The target is a DUF5753 domain-containing protein from Deinococcus.

Target sequence: MGWRIFATAEIRDSHATLYLTPQQTVCLRAKAGEALLLDRAYATVEDAIMDAAVQPQLPQPLYDALLDAVERRSHAEAEELRWTPQWPDDS

Starting nanobody, numbered sequentially along the chain: EVQLVESGGGLVQPGGSLRLSCVGSGRIEDFNFLGWYRQAPGQEPEFLARISWDGELKYADSVKGRFTISRDLAKSTVYLQMDYLKPEDTAVYYCNAVNIRRRENAWGQGTQVTVSS

Predicted starting complex, target first:
Amino acid sequence: MGWRIFATAEIRDSHATLYLTPQQTVCLRAKAGEALLLDRAYATVEDAIMDAAVQPQLPQPLYDALLDAVERRSHAEAEELRWTPQWPDDS
Amino acid sequence: EVQLVESGGGLVQPGGSLRLSCVGSGRIEDFNFLGWYRQAPGQEPEFLARISWDGELKYADSVKGRFTISRDLAKSTVYLQMDYLKPEDTAVYYCNAVNIRRRENAWGQGTQVTVSS
């Protein structure tokens, strides 16, 4: 599948990635070390951020870093990244 | 934390209109998402409408063309104009506000809308 990274954040051993699927849905995956914290799909980036904001299992430092990464990608950069044909792990 | 208070619900005949109001205790422009949901007895909650931080609007297909969300920032108020009401619109209507920086997720207590002849 052609997945494209929209935003990614790392804090110590924790990682969160927000990316587009080939079906133009959005996935948010977060891990602390090997522990899966969140792995959900959404129709839009806005839906993903709205859900992430209310998920208590996302540690605050990781959430803040993810939100900062999303904000750097707002508007024109976010639209350009939607068309980048890259897998999430090859960004 | 912001408090949200809905009003404007009531009994209306099919084909009628209602305007719901949701007054926030603080600055609603500080919230990235302002929205309306409803829940009928025995049903799961249903998303209806949302205003995003950039002013973009989103509507559920079930209400598109009949419902209009708007806001008045000076009055700290979010509105839901509901036209061409049907019996299936009968539900408790909830206002919602989300601040993504503070991770605030505020809900009102709900206002009952009943569409019946």
């Amino acid at each position: 599948m052609g997945w494209r990274i929209f935003a990614t954040a790392e804090i110590r051993d924790s990682h969160a990635t927000l990316y587009l699927t080939p079906q133009q849905t959005v996935c948010l995956r977060a891990k602390a070390g090997e522990a899966l914290l969140l792995d959900r799909a959404y129709a839009t980036v806005e839906d993903a951020i709205m859900d992430a904001a209310v998920q208590p299992q996302l540690p605050q430092p990781l959430y803040d870093a993810l939100l900062d990464a999303v904000e750097r990608r707002s508007h024109a950069e976010a639209e350009e990244l939607r068309w980048t044909p890259q897998w999430p792990d090859d960004s | 934390e912001v408090q949200l208070v809905e009003s404007g619900g009531g009994l209306v005949q099919p084909g009628g209109s209602l305007r719901l109001s949701c007054v926030g205790s603080g600055r609603i422009e500080d919230f990235n998402f302002l929205g309306w949901y409803r829940q009928a007895p025995g049903q799961e909650p249903e998303f209806l409408a949302r205003i995003s931080w950039d002013g973009e609007l989103k509507y559920a297909d079930s209400v598109k063309g009949r419902f209009t969300i708007s806001r008045d920032l000076a009055k700290s108020t979010v509105y839901l104009q509901m036209d061409y009401l049907k019996p299936e619109d009968t539900a408790v209507y909830y206002c919602n506000a989300v601040n993504i920086r503070r991770r605030e997720n505020a809900w009102g207590q709900g206002t009952q809308v009943t569409v019946s002849s």

All structures are computed, and the effect of each mutation is inferred from these predictions rather than measured.

## Variant 1: positions 33, 53 and 56

Tyrosine in place of the binder's Phe33, serine in place of Trp53 and arginine in place of Glu56 give a predicted gain in binding, and this variant becomes the incumbent. In CDR1, Tyr33 keeps phenylalanine's packing against the target's helical residues Glu46 and Met50 and adds a hydrogen bond to Glu46. In CDR2, Arg56 turns a like-charge encounter with Glu46 into a salt bridge, and the binder's Asp54 no longer sits near that carboxylate. Neither residue at position 53 makes steady contact. Better pairing with Glu46 probably explains the gain, though no mutation is tested alone.

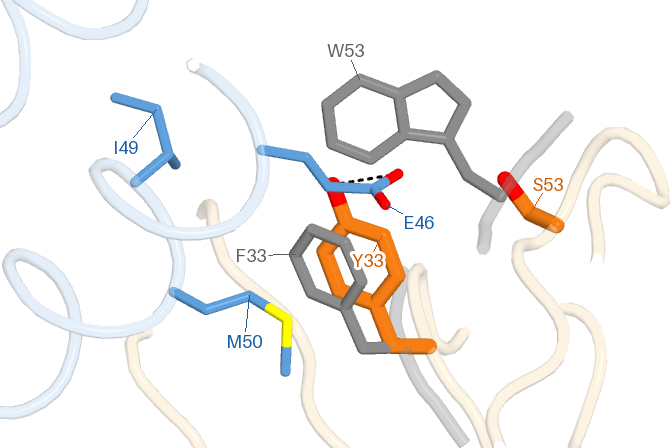
Tyrosine in place of Phe33 and serine in place of Trp53, with old side chains gray, new ones orange and target Glu46, Ile49 and Met50 blue. Each close-up shows one of several predicted models, with close polar atoms joined by dashes; the discussion ignores those that don't recur across predictions.

## Variant 2: positions 58, 98 and 100

Arginine in place of Lys58, leucine in place of Val98 and valine in place of Ile100 are expected to enhance affinity greatly, and all are carried forward. In CDR3, Leu98 packs against the target's Met50, which the shorter valine only grazed. Arg58 preserves the salt bridge to target Asp47, while Val100 preserves both the packing on Ile49 and Leu67 and a backbone hydrogen bond to Tyr63. Fuller hydrophobic contact with Met50 is a plausible cause, but the credit belongs to the set.

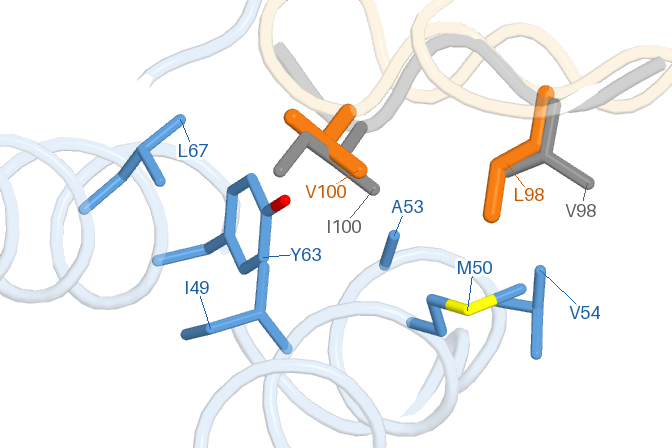
Valine in place of Ile100 and leucine in place of Val98, near target Ile49, Met50, Tyr63 and Leu67.

## Variant 3: positions 32, 52 and 58

Aspartate in place of Asn32, alanine in place of Ser52 and lysine in place of Arg58 leave predicted binding about the same, so the incumbent stays. Positions 32 and 52 lack steady target contacts before and after, and lysine maintains the salt bridge to target Asp47. The binder's Val100 picks up packing on Ala53, without evident benefit.

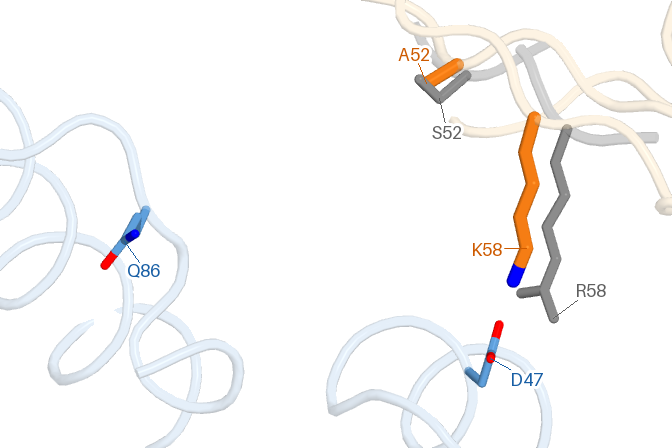
Lysine in place of Arg58 and alanine in place of Ser52, with target Asp47 and Gln86.

## Variant 4: position 100

Serine in place of Val100 is predicted to weaken binding and is not kept. The backbone hydrogen bond to target Tyr63 survives, but the packing on Ile49 and Leu67 disappears. A small polar side chain seems a poor match for this hydrophobic patch, and a hydrogen bond gained between the binder's Ser52 and target Glu46 does not compensate.

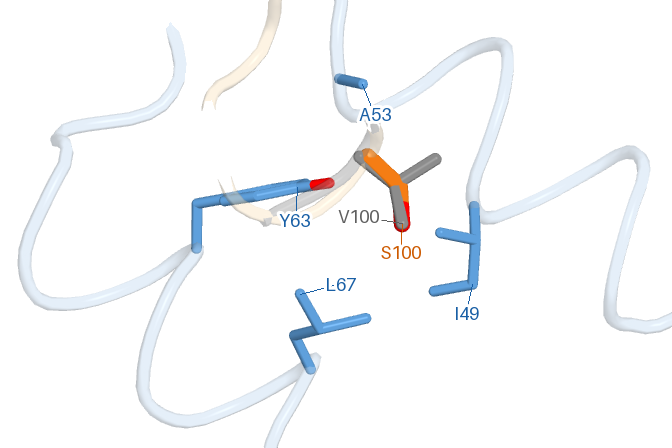
Serine in place of Val100, beside target Ile49, Tyr63 and Leu67.

## Variant 5: position 103

Tyrosine in place of Arg103 brings a large predicted loss and is discarded. In the incumbent, this CDR3 arginine hydrogen-bonds to the target backbone at Ala52, Ala53, Gln55 and Leu58, where a helix gives way to a loop. It also bonds to Gln60 and packs against Ala53 and Tyr63. The variant cannot be placed reliably on the target, probably because tyrosine's lone hydroxyl cannot reproduce the spread of hydrogen-bond donors in a guanidinium group.

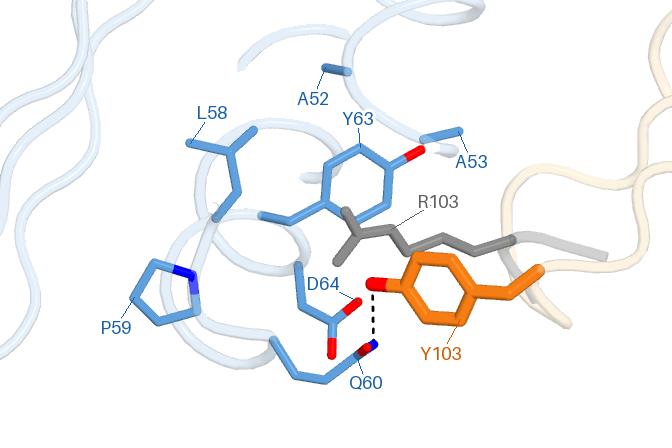
Tyrosine in place of Arg103, among target Ala52, Ala53, Leu58, Gln60 and Tyr63.

## Variant 6: position 100

Leucine in place of Val100 is predicted to strengthen binding, making this the new incumbent. Its partners are unchanged: it packs on target Ile49 and Leu67 and keeps the backbone hydrogen bond to Tyr63. The contacts alone therefore do not explain the gain, although leucine's longer reach may fill the patch more snugly.

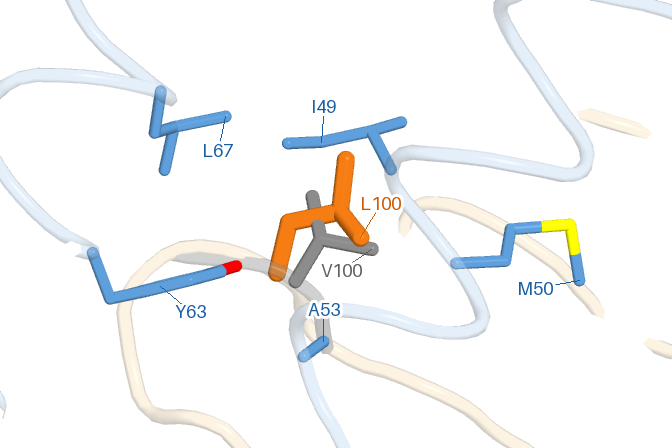
Leucine in place of Val100, beside target Ile49, Tyr63 and Leu67.

## Variant 7: position 58

Tryptophan in place of Arg58 is expected to reduce affinity, and the incumbent stands. The indole packs against target Glu46, but the salt bridge to Asp47 is gone, as is the one between the binder's Arg50 and Glu46. On this acidic stretch, aromatic packing appears to be a poor trade for charge pairing.

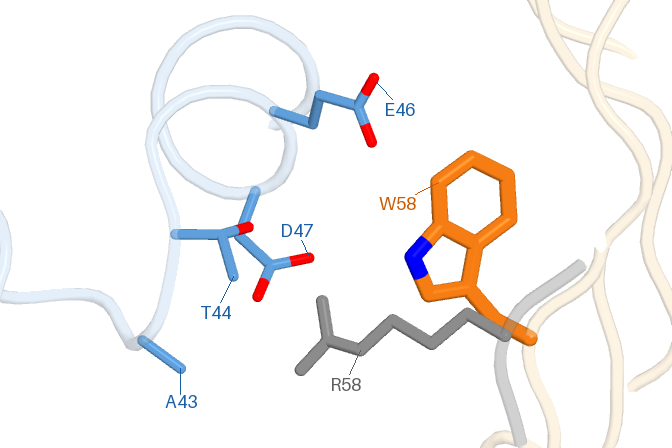
Tryptophan in place of Arg58, near target Glu46 and Asp47.

## Variant 8: positions 50, 100 and 103

Glutamine in place of Arg50, isoleucine in place of Leu100 and glutamate in place of Arg103 are predicted to weaken binding sharply, and none is retained. The model finds no dependable binding orientation. Arg50, in CDR2, had packed on target Glu46 and Met50 and formed salt bridges with Glu46 and Asp47, which neutral glutamine cannot do. Glutamate cannot donate Arg103's hydrogen bonds to the target backbone. Isoleucine is the least likely culprit, since it made the same contacts as leucine in the starting design.

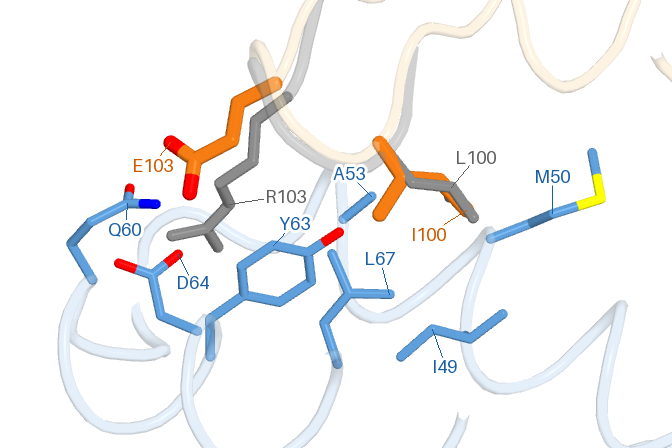
Glutamate in place of Arg103 and isoleucine in place of Leu100, overlaid on the incumbent's pose near target Ile49, Gln60, Tyr63 and Leu67.

## Variant 9: positions 33, 103 and 105

With arginine in place of Tyr33, lysine in place of Arg103 and aspartate in place of Asn105, the predicted loss is large and the variant is dropped. Its position on the target is uncertain. The mutations remove the ring that rested on target Glu46 and Met50, the guanidinium that bonded to the backbone, and the neutral CDR3 amide that lay against Val54. Lysine keeps the charge at 103 but probably cannot span the same acceptors, though its share of the loss is unknown.

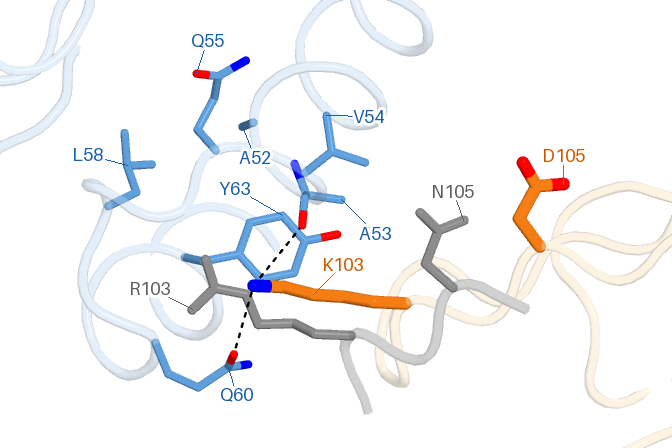
Lysine in place of Arg103 and aspartate in place of Asn105, with target Ala53, Val54, Gln55 and Leu58.

## Variant 10: positions 33, 58 and 105

Threonine in place of Tyr33, methionine in place of Arg58 and aspartate in place of Asn105 are expected to reduce affinity markedly, so the incumbent remains. Thr33 loses the contacts with target Glu46 and only brushes Met50. Met58 gives up the Asp47 salt bridge and finds no steady partner, while Asp105 still lies against Val54. Elsewhere, the binder's Leu100 trades Leu67 for Met50, and Ser52 gains a hydrogen bond to Glu46. The thinner hold on the acidic pair probably contributes.

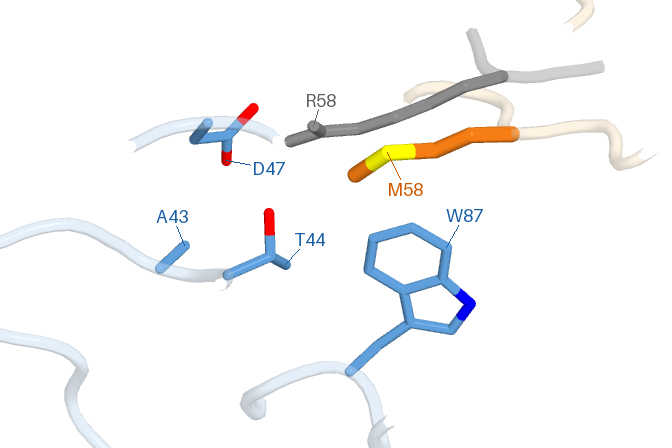
Methionine in place of Arg58, near target Ala43, Thr44 and Asp47.

## Variant 11: positions 33, 98 and 101

Leucine in place of Tyr33, phenylalanine in place of Leu98 and proline in place of Arg101 produce a large predicted loss and are set aside. Hydrophobic contact actually spreads: Phe98 reaches target Ala53 and Val54 as well as Met50, and Leu100 also meets Met50. Leu33 and Pro101 keep their predecessors' packing. However, position 33 loses its hydrogen bond to Glu46, position 101 in CDR3 its salt bridges to Asp68 and Glu71, and Arg58 its bridge to Asp47. The extra packing apparently cannot replace these polar links.

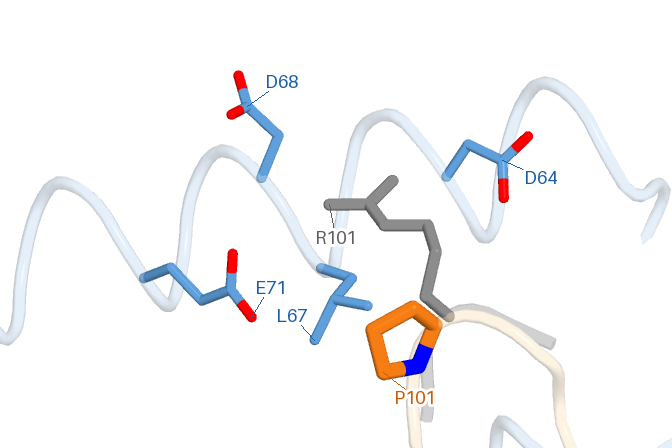
Proline in place of Arg101, facing target Leu67, Asp68 and Glu71.

## Variant 12: positions 33, 50 and 56

Arginine in place of Tyr33, tyrosine in place of Arg50 and tyrosine in place of Arg56 are predicted to weaken binding severely, and the incumbent is kept. No trustworthy pose emerges. All the original residues engaged target Glu46, and Arg50 also paired with Asp47. Tyrosines cannot form those salt bridges, and an arginine at 33 does not appear to make up for them.

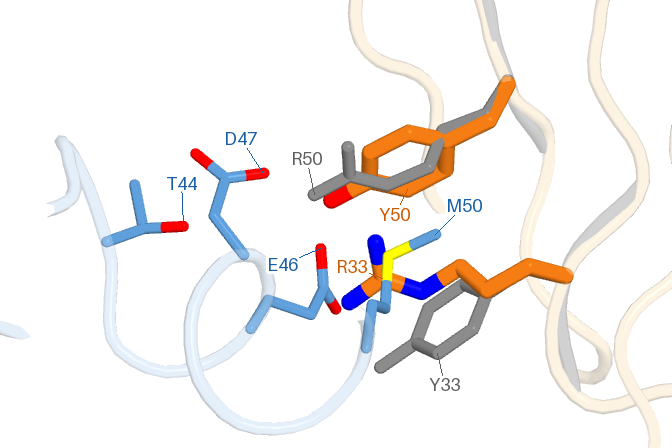
Tyrosine in place of Arg50 and arginine in place of Tyr33, overlaid on the incumbent's pose near target Glu46, Asp47 and Met50.

## Variant 13: position 105

Phenylalanine in place of Asn105 gives a large predicted loss and is not adopted. Both residues pack on target Val54, so the contacts offer no explanation. The bulky ring may disturb the shape of CDR3, but that is conjecture.

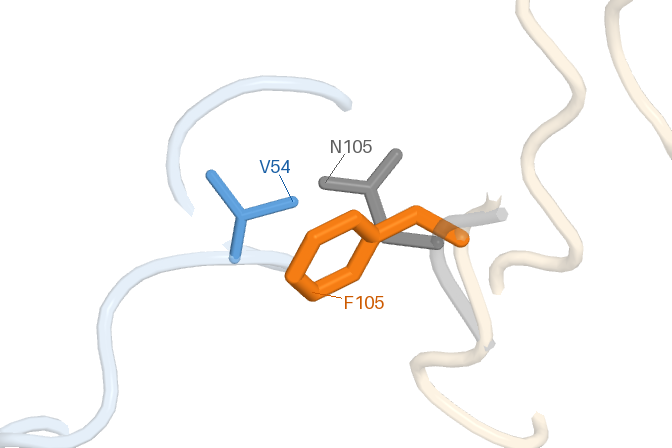
Phenylalanine in place of Asn105, next to target Val54.

## Variant 14: positions 50, 101 and 103

Tyrosine in place of Arg50, isoleucine in place of Arg101 and lysine in place of Arg103 are expected to reduce affinity steeply, and the incumbent holds. The docking is unresolved. The variant removes the charges that paired with target Glu46, Asp47, Asp68 and Glu71 and alters the group that bonded to the backbone; any of these changes could contribute.

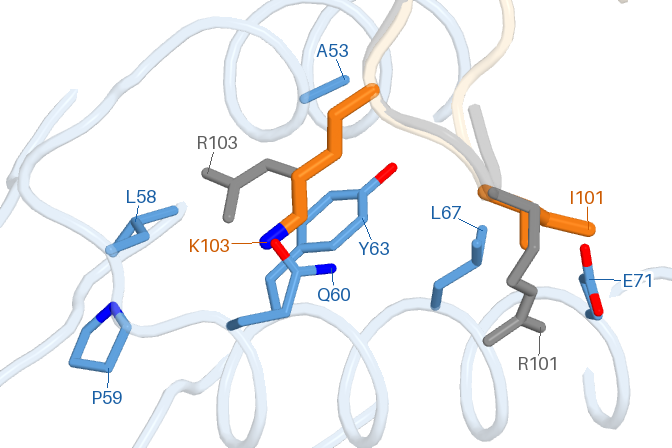
Lysine in place of Arg103 and isoleucine in place of Arg101, overlaid on the incumbent's pose near target Leu58, Gln60, Tyr63, Leu67 and Glu71.

## Variant 15: position 58

Lysine in place of Arg58 makes no appreciable difference to predicted binding, and arginine stays. Either residue forms the salt bridge to target Asp47, suggesting that charge is what matters here. By inference, the gain in variant 2 came mainly from its CDR3 mutations.

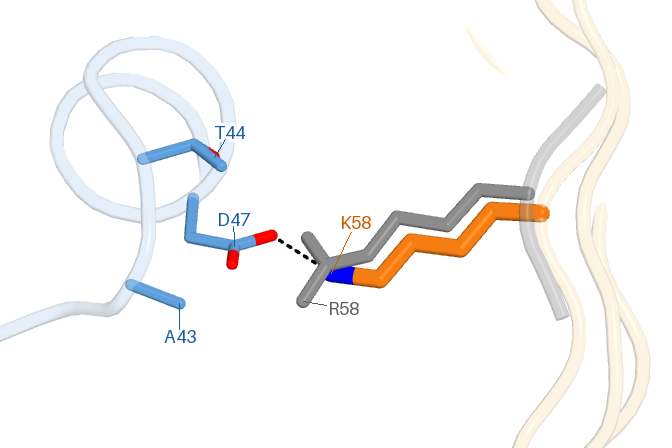
Lysine in place of Arg58, near target Asp47.

## Variant 16: positions 33, 101 and 103

Phenylalanine in place of Tyr33, tyrosine in place of Arg101 and tyrosine in place of Arg103 lead to a large predicted loss and are rejected. The model settles on no reliable complex. The variant lacks the hydroxyl that bonded to target Glu46 and the charge that paired with Asp68 and Glu71. Tyr103 alone had a similar effect in variant 5, so it may suffice to explain this result.

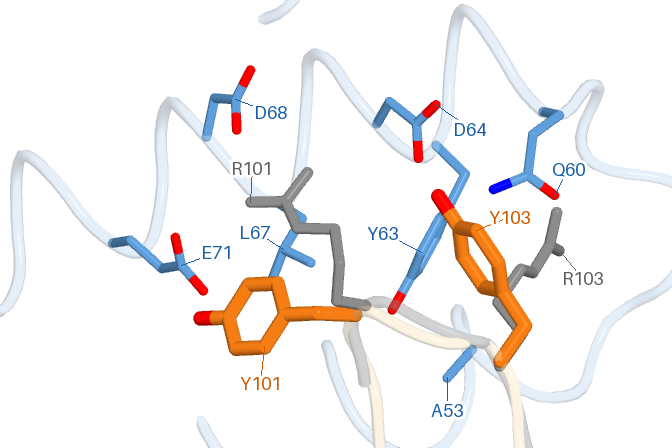
Tyrosines in place of Arg103 and Arg101, overlaid on the incumbent's pose near target Gln60, Tyr63, Asp68 and Glu71.

## The final design

The best design is variant 6, which carries Tyr33, Ser53, Arg56, Arg58, Leu98 and Leu100. Its interface is modelled with confidence, and it is predicted to bind far more strongly than the starting nanobody.

Final sequence: EVQLVESGGGLVQPGGSLRLSCVGSGRIEDFNYLGWYRQAPGQEPEFLARISSDGRLRYADSVKGRFTISRDLAKSTVYLQMDYLKPEDTAVYYCNALNLRRRENAWGQGTQVTVSS

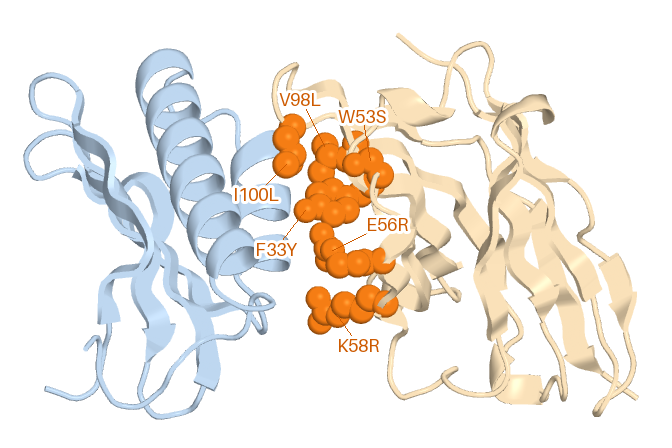
The final complex, with the target pale blue, the binder pale orange and side chains that differ from the start as orange spheres.

The predictions favor a binder that covers the target's hydrophobic helical surface and meets its acidic residues with positive charge. Around target Glu46 and Asp47, that means Tyr33, Arg50, Arg56 and either arginine or lysine at 58. For the hydrophobic surface, they favor Leu98 against Met50 and Leu100 against Ile49 and Leu67. Arg101 pairs with Asp68 and Glu71, while Arg103 supplies hydrogen bonds where the helix ends; every variant replacing Arg103 lacks a reliable pose. Support for positions 33, 50, 56, 98 and 101 comes only from combined mutations.

The predictions disfavor a small polar residue at 100, an aromatic ring at 103 or in place of Asn105, and exchanging salt bridges for extra hydrophobic bulk.